Researcher: The target is a GNAT-family acetyltransferase from Cytophagales, possibly a single domain of it. Its site combines helices, a short stretch of strand and glycine-rich loops.

Target sequence: MSFKTETLEPSNNHSETILSDITQFLFTHLGKYGDPANDIRKAINYALSTEQGKGGRVLAMRDEAKDNQLIGAVVLNETEMEDYMPENILVYIAVHEGYRGAGIGKKLVETALKMVNGSVALHVEHDNPAKRLYERLGFTNKYLEMRWQASN

Starting nanobody: QVQLVESGGGLVQAGGSLRLSCTASGYSISGFLVAWYRQAPGKERELVAAINSKGNTAYADSVKGRFTISRDNTKNTVSLQMDSLKPEDTAVYYCNAILTISPLIDSRSFWGQGTQVTVSS

In silico complex, binder last:
């Protein structure tokens, strides 16, 4: 296998082309689990911001045998919290739809967990089969998320 | 059997318009993300526009403001309105429909056979 993982860290120097490509990749390959592309880009901008109180990591996995085609991406945001709240939130993760079923998703999550300091939390939809993968990797379903929507 | 049938391609002068359609048969694609890709001779296939099942859209920078993707789930159809066409838009345009079961582990994907768009100067 010729898969290469690149980690993007906070910087003002990232190529707009690269950030746009990752945004469009996540939009496309999250499908029904996705958000508007602008919201995905906000999470990427947060992860790569050099502002105090922001930060994180963006992972890009590419197939070197296929002209470095983007095949996986992860966005992790730092919370500026610890102990009672996880230090990191895994906000977006997807594998290229043509590369699913070959263990790439597991590798991508494992790489993301090794890349950050502290604990990682995430949200997974009830109907998303990846819940079992996360459980096998040591995630626990400790709390229910409850949301209150502000009125317009 | 799921089939995607593209239509609406052809020859047009620069500055003109075309409307591509991608109609699915065999399954409803209302839960699918549908994307248009294009491939010009000697170039890699590239994403042009996508619309997800929630109606959110994304566009390649090269087509923003000129192309509009839309869906009509009652007709099981996704359309690409292409305005202000340029010779650089000349390519084979492919429709791709993806049902994401899990973004990490499983999906179903279908491709059309493509339709030629040629923009003359």
């Amino acid at each position: 296998m010729s898969f290469k993982t690149e980690t993007l860290e906070p910087s003002n120097n990232h190529s707009e082309t690269i950030l746009s490509d990752i945004t469009q990749f996540l939009f496309t390959h999250l499908g029904k689990y996705g958000d508007p592309a602008n919201d995905i880009r906000k999470a990427i901008n947060y992860a790569l911001s050099t502002e105090q109180g922001k930060g994180g990591r963006v992972l890009a996995m590419r197939d070197e045998a296929k002209d470095n085609q983007l095949i996986g991406a992860v966005v992790l945001n730092e919370t500026e919290m610890e102990d009672y709240m996880p230090e990191n939130i895994l906000v977006y993760i997807a594998v290229h739809e043509g590369y699913r079923g070959a263990g790439i998703g597991k590798k991508l999550v494992e790489t993301a967990l090794k890349m950050v300091n502290g604990s990682v939390a995430l949200h997974v939809e009830h109907d998303n089969p990846a819940k079992r993968l996360y459980e096998r990797l040591g995630f626990t379903n400790k709390y229910l998320e409850m949301r209150w929507q502000a009125s317009n | 059997q799921v089939q995607l049938v593209e239509s609406g391609g052809g020859l047009v002068q620069a500055g003109g318009s075309l409307r591509l359609s991608c109609t699915a048969s065999g399954y409803s694609i209302s839960g699918f993300l549908v994307a248009w890709y294009r491939q010009a001779p000697g170039k890699e296939r590239e994403l042009v526009a996508a619309i997800n099942s929630k109606g959110n859209t994304a566009y390649a920078d090269s087509v923003k403001g000129r192309f509009t993707i839309s869906r009509d789930n009652t007709k099981n159809t996704v359309s690409l309105q292409m305005d202000s066409l340029k010779p650089e838009d000349t390519a084979v345009y492919y429709c791709n429909a993806i049902l994401t079961i899990s973004p990490l582990i499983d999906s179903r994907s279908f491709w059309g056979q493509g339709t030629q768009v040629t923009v003359s100067s």

Modeller: All structures and outcomes here are computed rather than measured, with binding changes reflecting how a model rates each predicted interface. Numbering runs sequentially along each chain. Replacements are always in the binder, and each trial is compared with the reference, the best design so far.

Researcher: The first trial is I105→D in CDR3. The isoleucine packs against target P129 and shares a backbone hydrogen bond with target G101. Any binding penalty?

Modeller: None; it's a predicted bonus, and this becomes the reference. The backbone bond stays and binder T100 gains a hydrogen bond to target R100, although CDR3 loses some contacts with target A94, N128 and P129. A negative charge may suit the neighbourhood of that arginine.

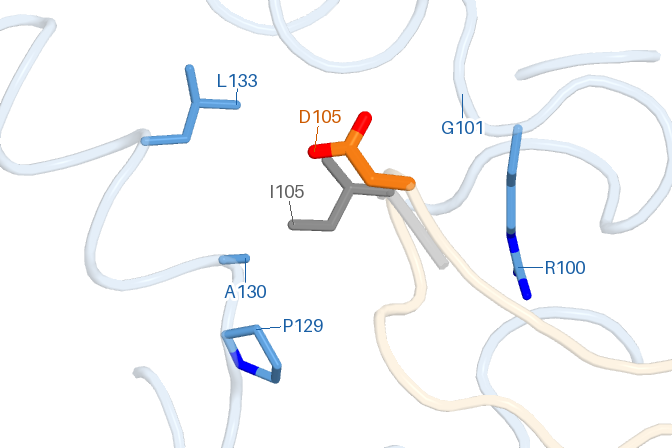
I105→D near target R100, G101 and P129, with the old side chain gray, the new one orange and target residues blue. Each close-up shows one of several predicted models, with close polar atoms joined by dashes; a bond that most other predictions lack is treated as absent in the text.

Researcher: Is D105→V, at that same position bonded to target G101, expected to enhance or reduce affinity?

Modeller: Expected to reduce it. The contacts with target A94, N128 and P129 return, but binder T100 loses its bond to target R100. That polar arrangement seems worth more than the recovered contacts.

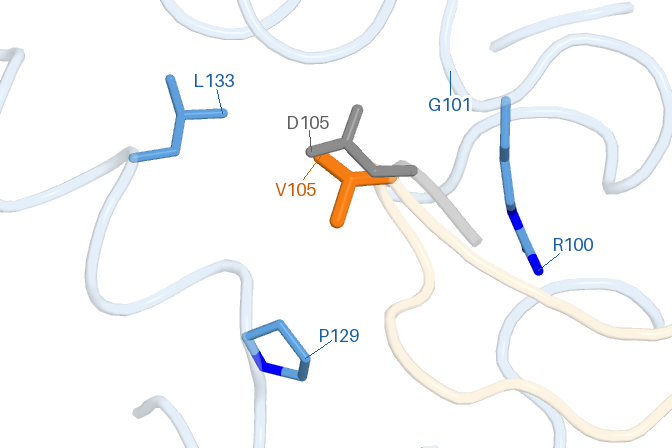
D105→V near target R100, G101 and P129.

Researcher: In CDR3, P103 packs against target L30, Y33 and N128, and its backbone bonds to target V95 and R100. Is P103→L a downgrade?

Modeller: Yes, a large predicted downgrade, with no reliable docking. Proline's compact ring may hold the backbone in position for both bonds.

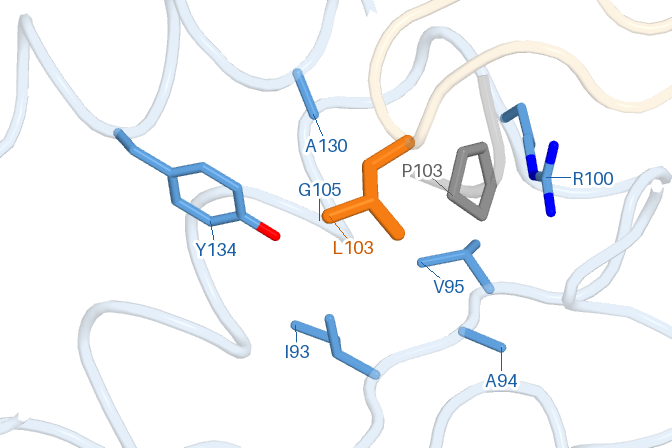
P103→L with target I93, A94, V95 and R100.

Researcher: Take N56→L/L104→R. N56 in CDR2 lies against target F27 and P36, while L104 in CDR3 nestles among target I93, G105, A130 and Y134. Gain or loss?

Modeller: A heavy predicted loss, and the binder's placement becomes uncertain. Arginine would put a charge in a largely hydrophobic pocket, though this pair cannot separate the two effects.

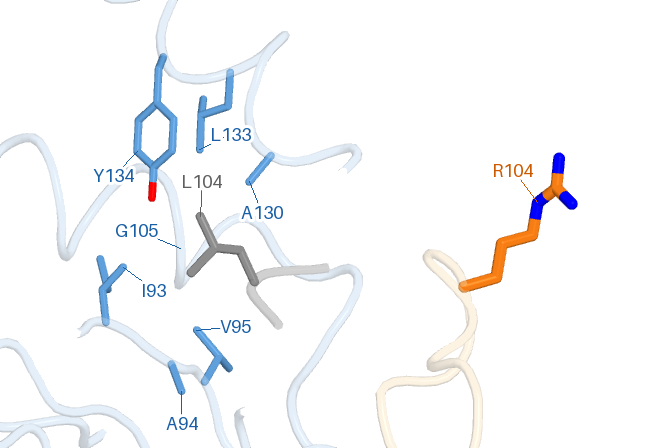
L104→R, laid onto the earlier design's pose, among target I93, G105, A130 and Y134.

Researcher: What affinity change is expected from D105→G, replacing the aspartate bonded to target G101?

Modeller: A large decrease. Glycine only grazes target R100 and G101, and binder T100 loses its bond to that arginine, though binder L104 now reaches target A94. Added flexibility probably loosens the loop.

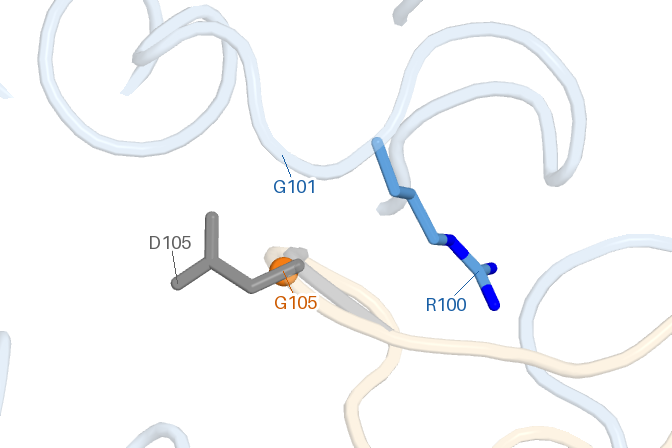
D105→G beside target R100 and G101.

Researcher: L104→Y puts an aromatic ring where leucine meets target I93, G105, A130 and Y134. Any penalty?

Modeller: Yes, a severe one in the prediction, which finds no dependable binding arrangement. The pocket may be too tight for tyrosine.

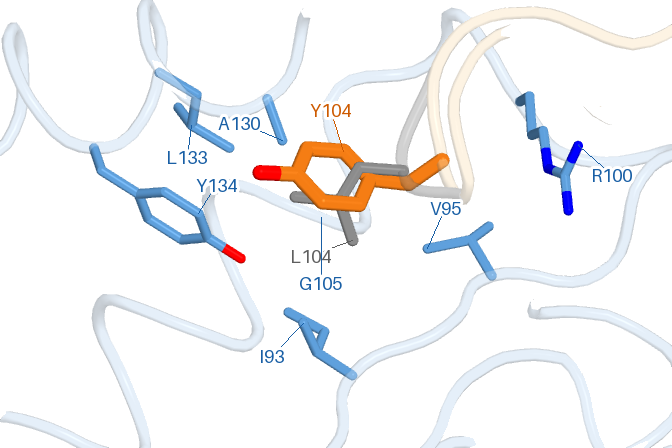
L104→Y among target I93, G105, A130 and Y134.

Researcher: L33 in CDR1 rests on target F27 and T28. Should L33→P enhance or reduce affinity?

Modeller: It is expected to reduce it sharply, leaving no trustworthy pose. Proline has less reach toward the target helix and, lacking a backbone NH, may disturb the nanobody's own structure.

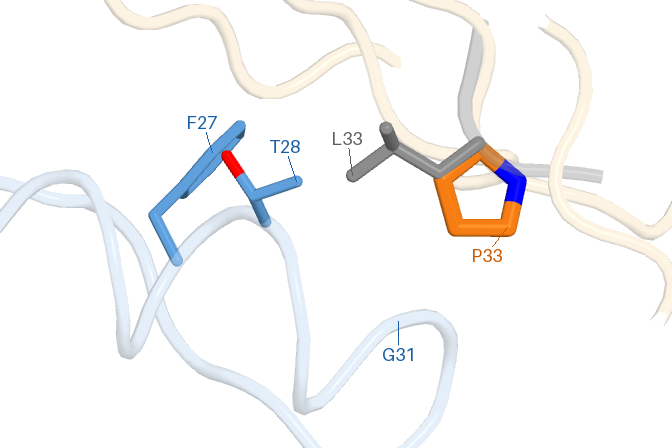
L33→P, laid onto the earlier design's pose, beside target F27, T28 and G31.

Researcher: In N56→D/D106→E, the asparagine packs against target F27 and P36, and the CDR3 aspartate only brushes target R100. Is this a downgrade?

Modeller: No, a predicted upgrade, and both replacements enter the reference. Each keeps its predecessor's contacts, while binder L33 adds packing against target G31. That hardly explains the gain, and neither replacement can take sole credit.

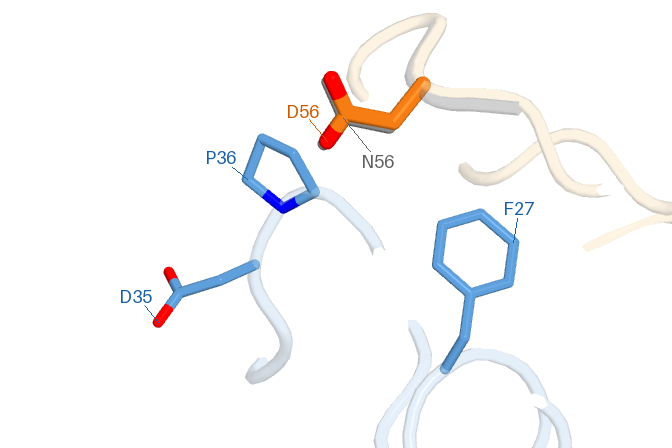
N56→D beside target F27, D35 and P36.

Researcher: P103→E/L104→E replaces the proline against target L30 and Y33 and the leucine in the pocket by target I93. Gain or loss?

Modeller: Seemingly a major loss, with no convincing modelled complex. Two carboxylates would probably be costly to strip of water at these largely nonpolar spots.

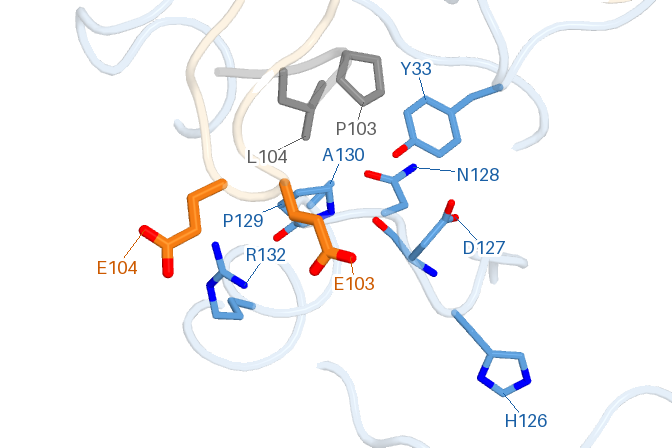
P103→E/L104→E, laid onto the earlier design's pose, near target Y33, N128, P129 and A130.

Researcher: A50 in CDR2 packs against target F27, and the backbone of I101 in CDR3 bonds to target Y33. What is expected from A50→G/I101→L?

Modeller: A large drop in affinity. Glycine scarcely reaches target F27. Leucine keeps the Y33 bond, but binder T100 loses its bond to target R100, and binder D105 loses one to target G101. Lost packing, a shifted loop or both could be responsible.

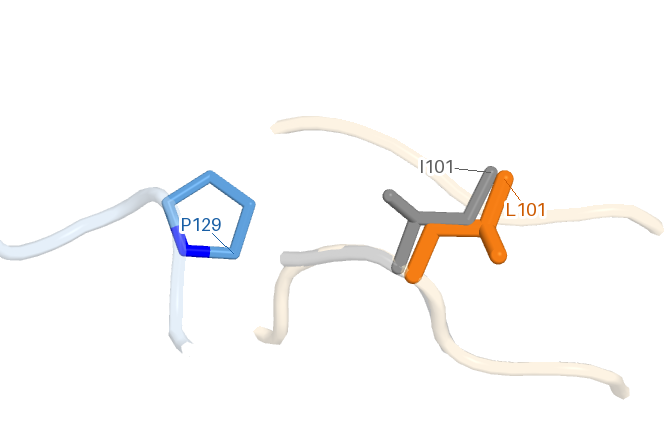
I101→L beside target P129.

Researcher: S107 in CDR3 hydrogen-bonds to the backbone of target E97, and both bonds to and packs against target R100. Any penalty from S107→R?

Modeller: Yes, a large predicted penalty, with no settled pose. Target E97 might seem an inviting partner, but a long, positive side chain probably crowds and repels target R100.

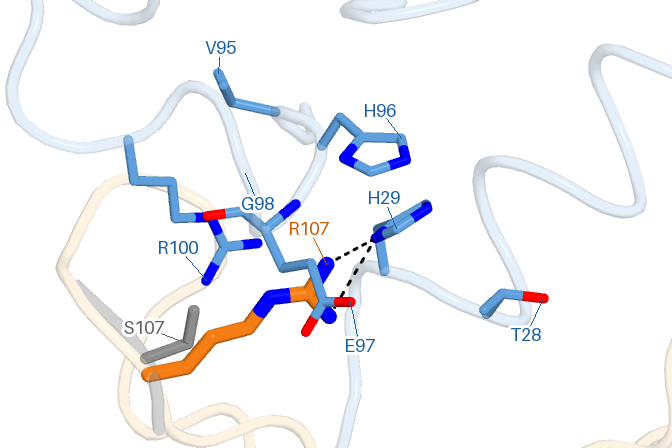
S107→R near target H29, E97 and R100.

Researcher: L104→T/S109→T changes the leucine among target I93, G105, A130 and Y134, and a CDR3 serine bonded to target E97. Enhancing or reducing?

Modeller: Expected to be reducing. Binder T109 keeps the E97 bond and adds packing. Binder T104 touches target I93, V95 and G105 but misses A130 and Y134, and binder D105 loses a bond to target G101. An underfilled pocket is plausible, though unproven by a paired change.

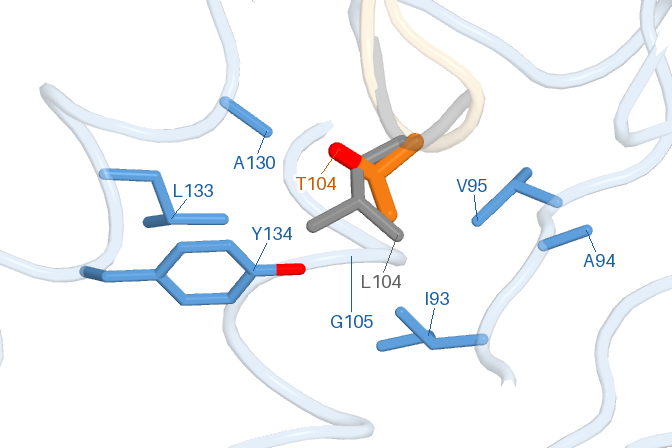
L104→T among target I93, V95, G105, A130 and Y134.

Researcher: S102 in CDR3 touches target P129, next to the proline against target L30, Y33 and N128. Is S102→N/P103→V a downgrade?

Modeller: Yes, a steep one as modelled. Asparagine adds contact with target A130, while valine keeps both backbone bonds and trades target N128 for A94. These contacts don't explain the drop; losing proline's rigidity may contribute.

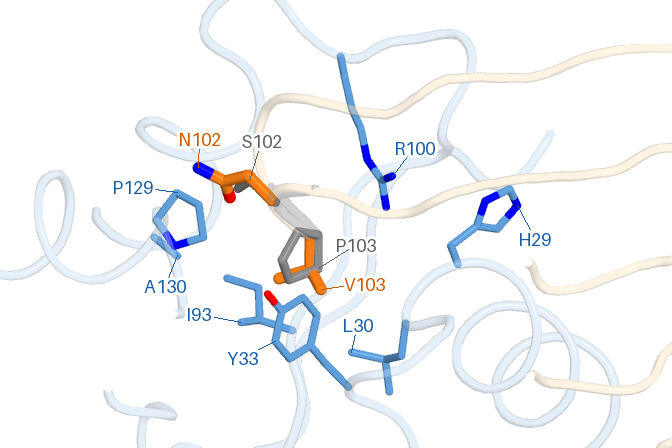
S102→N/P103→V near target L30, Y33, P129 and A130.

Researcher: Binder T100 in CDR3 packs against target L30 and Y33 and bonds to target R100. Is T100→M a gain or a loss?

Modeller: A large predicted loss, with the docking left unresolved. Methionine gives up the hydroxyl and probably needs more room than this spot offers.

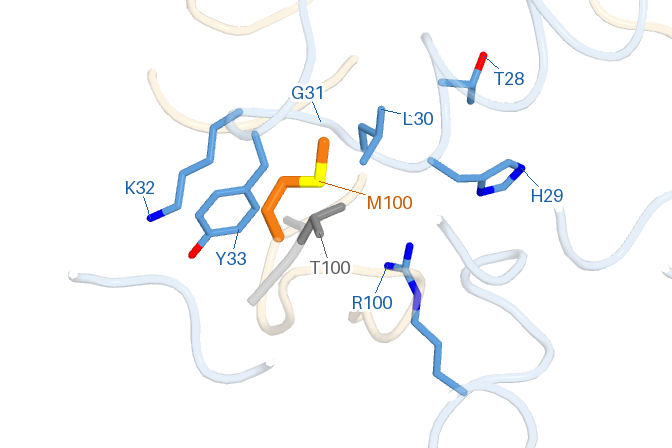
T100→M, laid onto the earlier design's pose, near target L30, Y33 and R100.

Researcher: What affinity change is expected from L104→E alone, in the pocket lined by target I93, G105, A130 and Y134?

Modeller: A large decrease, with no credible pose. This replacement alone could therefore account for the double-glutamate result, probably because the pocket resists a buried charge.

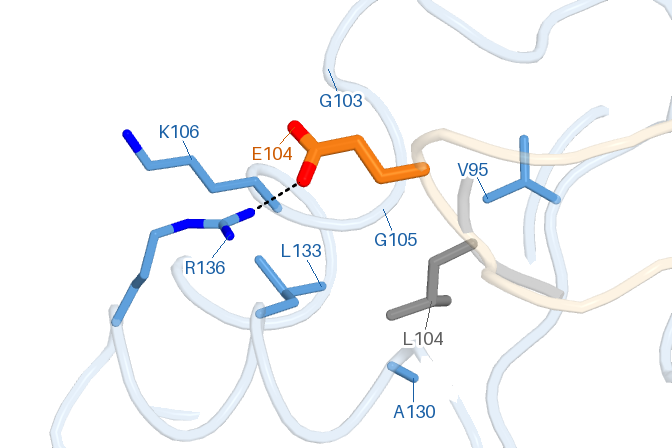
L104→E near target V95, G105, A130 and L133.

Researcher: A58 in CDR2 packs against target F27. Any penalty from A58→L?

Modeller: None; predicted binding improves, and this becomes the reference. Leucine keeps F27 and also reaches target Q24 and A37. The broader packing apparently outweighs the loss of binder Y59's backbone bond to Q24.

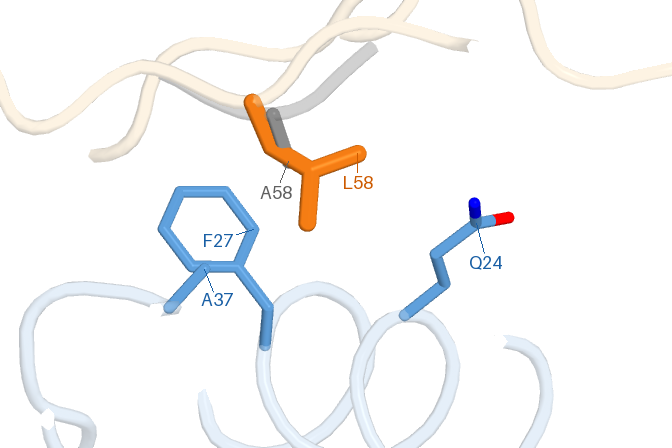
A58→L against target Q24, F27 and A37.

Researcher: Is S107→N, replacing the serine bonded to target R100 and the E97 backbone, expected to enhance or reduce affinity?

Modeller: Expected to reduce it greatly. Asparagine bonds to and packs against both residues, so the contacts offer little explanation. Serine's small size and its bond to the E97 backbone may be what matters.

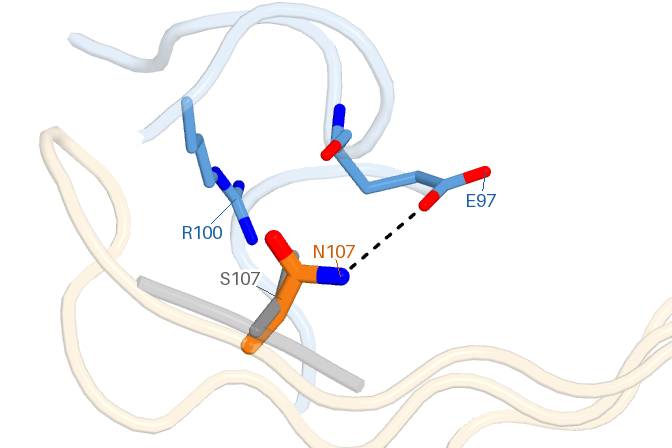
S107→N beside target E97 and R100.

Researcher: Which design is best overall?

Modeller: The one carrying N56→D/A58→L/I105→D/D106→E. Its modelled interface is confident, and it is predicted to bind far better than the start.

Final sequence: QVQLVESGGGLVQAGGSLRLSCTASGYSISGFLVAWYRQAPGKERELVAAINSKGDTLYADSVKGRFTISRDNTKNTVSLQMDSLKPEDTAVYYCNAILTISPLDESRSFWGQGTQVTVSS

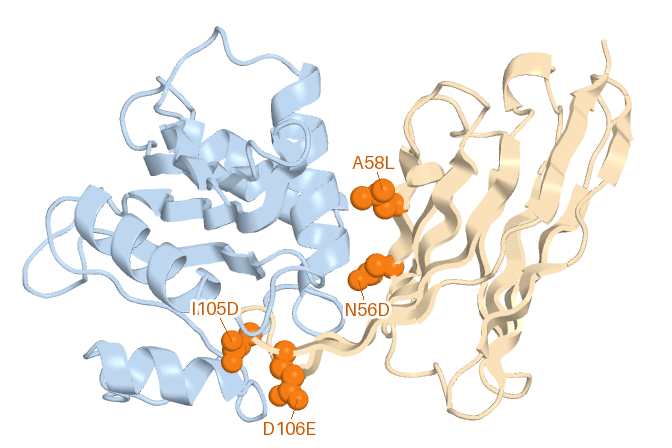
The whole final complex, with the target pale blue, the binder pale orange and side chains that differ from the start as orange spheres.

Researcher: What does this target want from a binder?

Modeller: The predictions favor a closely fitted CDR3. Binder L104 supplies a medium-sized aliphatic side chain for the pocket of target I93, G105, A130 and Y134, with rigid P103 beside it bonding through its backbone to target V95 and R100. Around target E97, R100 and G101, they favor short polar side chains: threonine at binder position 100, aspartate at 105 and serine at 107.

On the other patch, binder L33, A50, N52, D56 and L58 gather around target F27, and position 58 has room for a larger hydrophobic residue. The predictions argue against charge or an aromatic ring at binder 104, replacing the proline at 103, longer side chains at 100 or 107, glycine at 105 and proline at 33.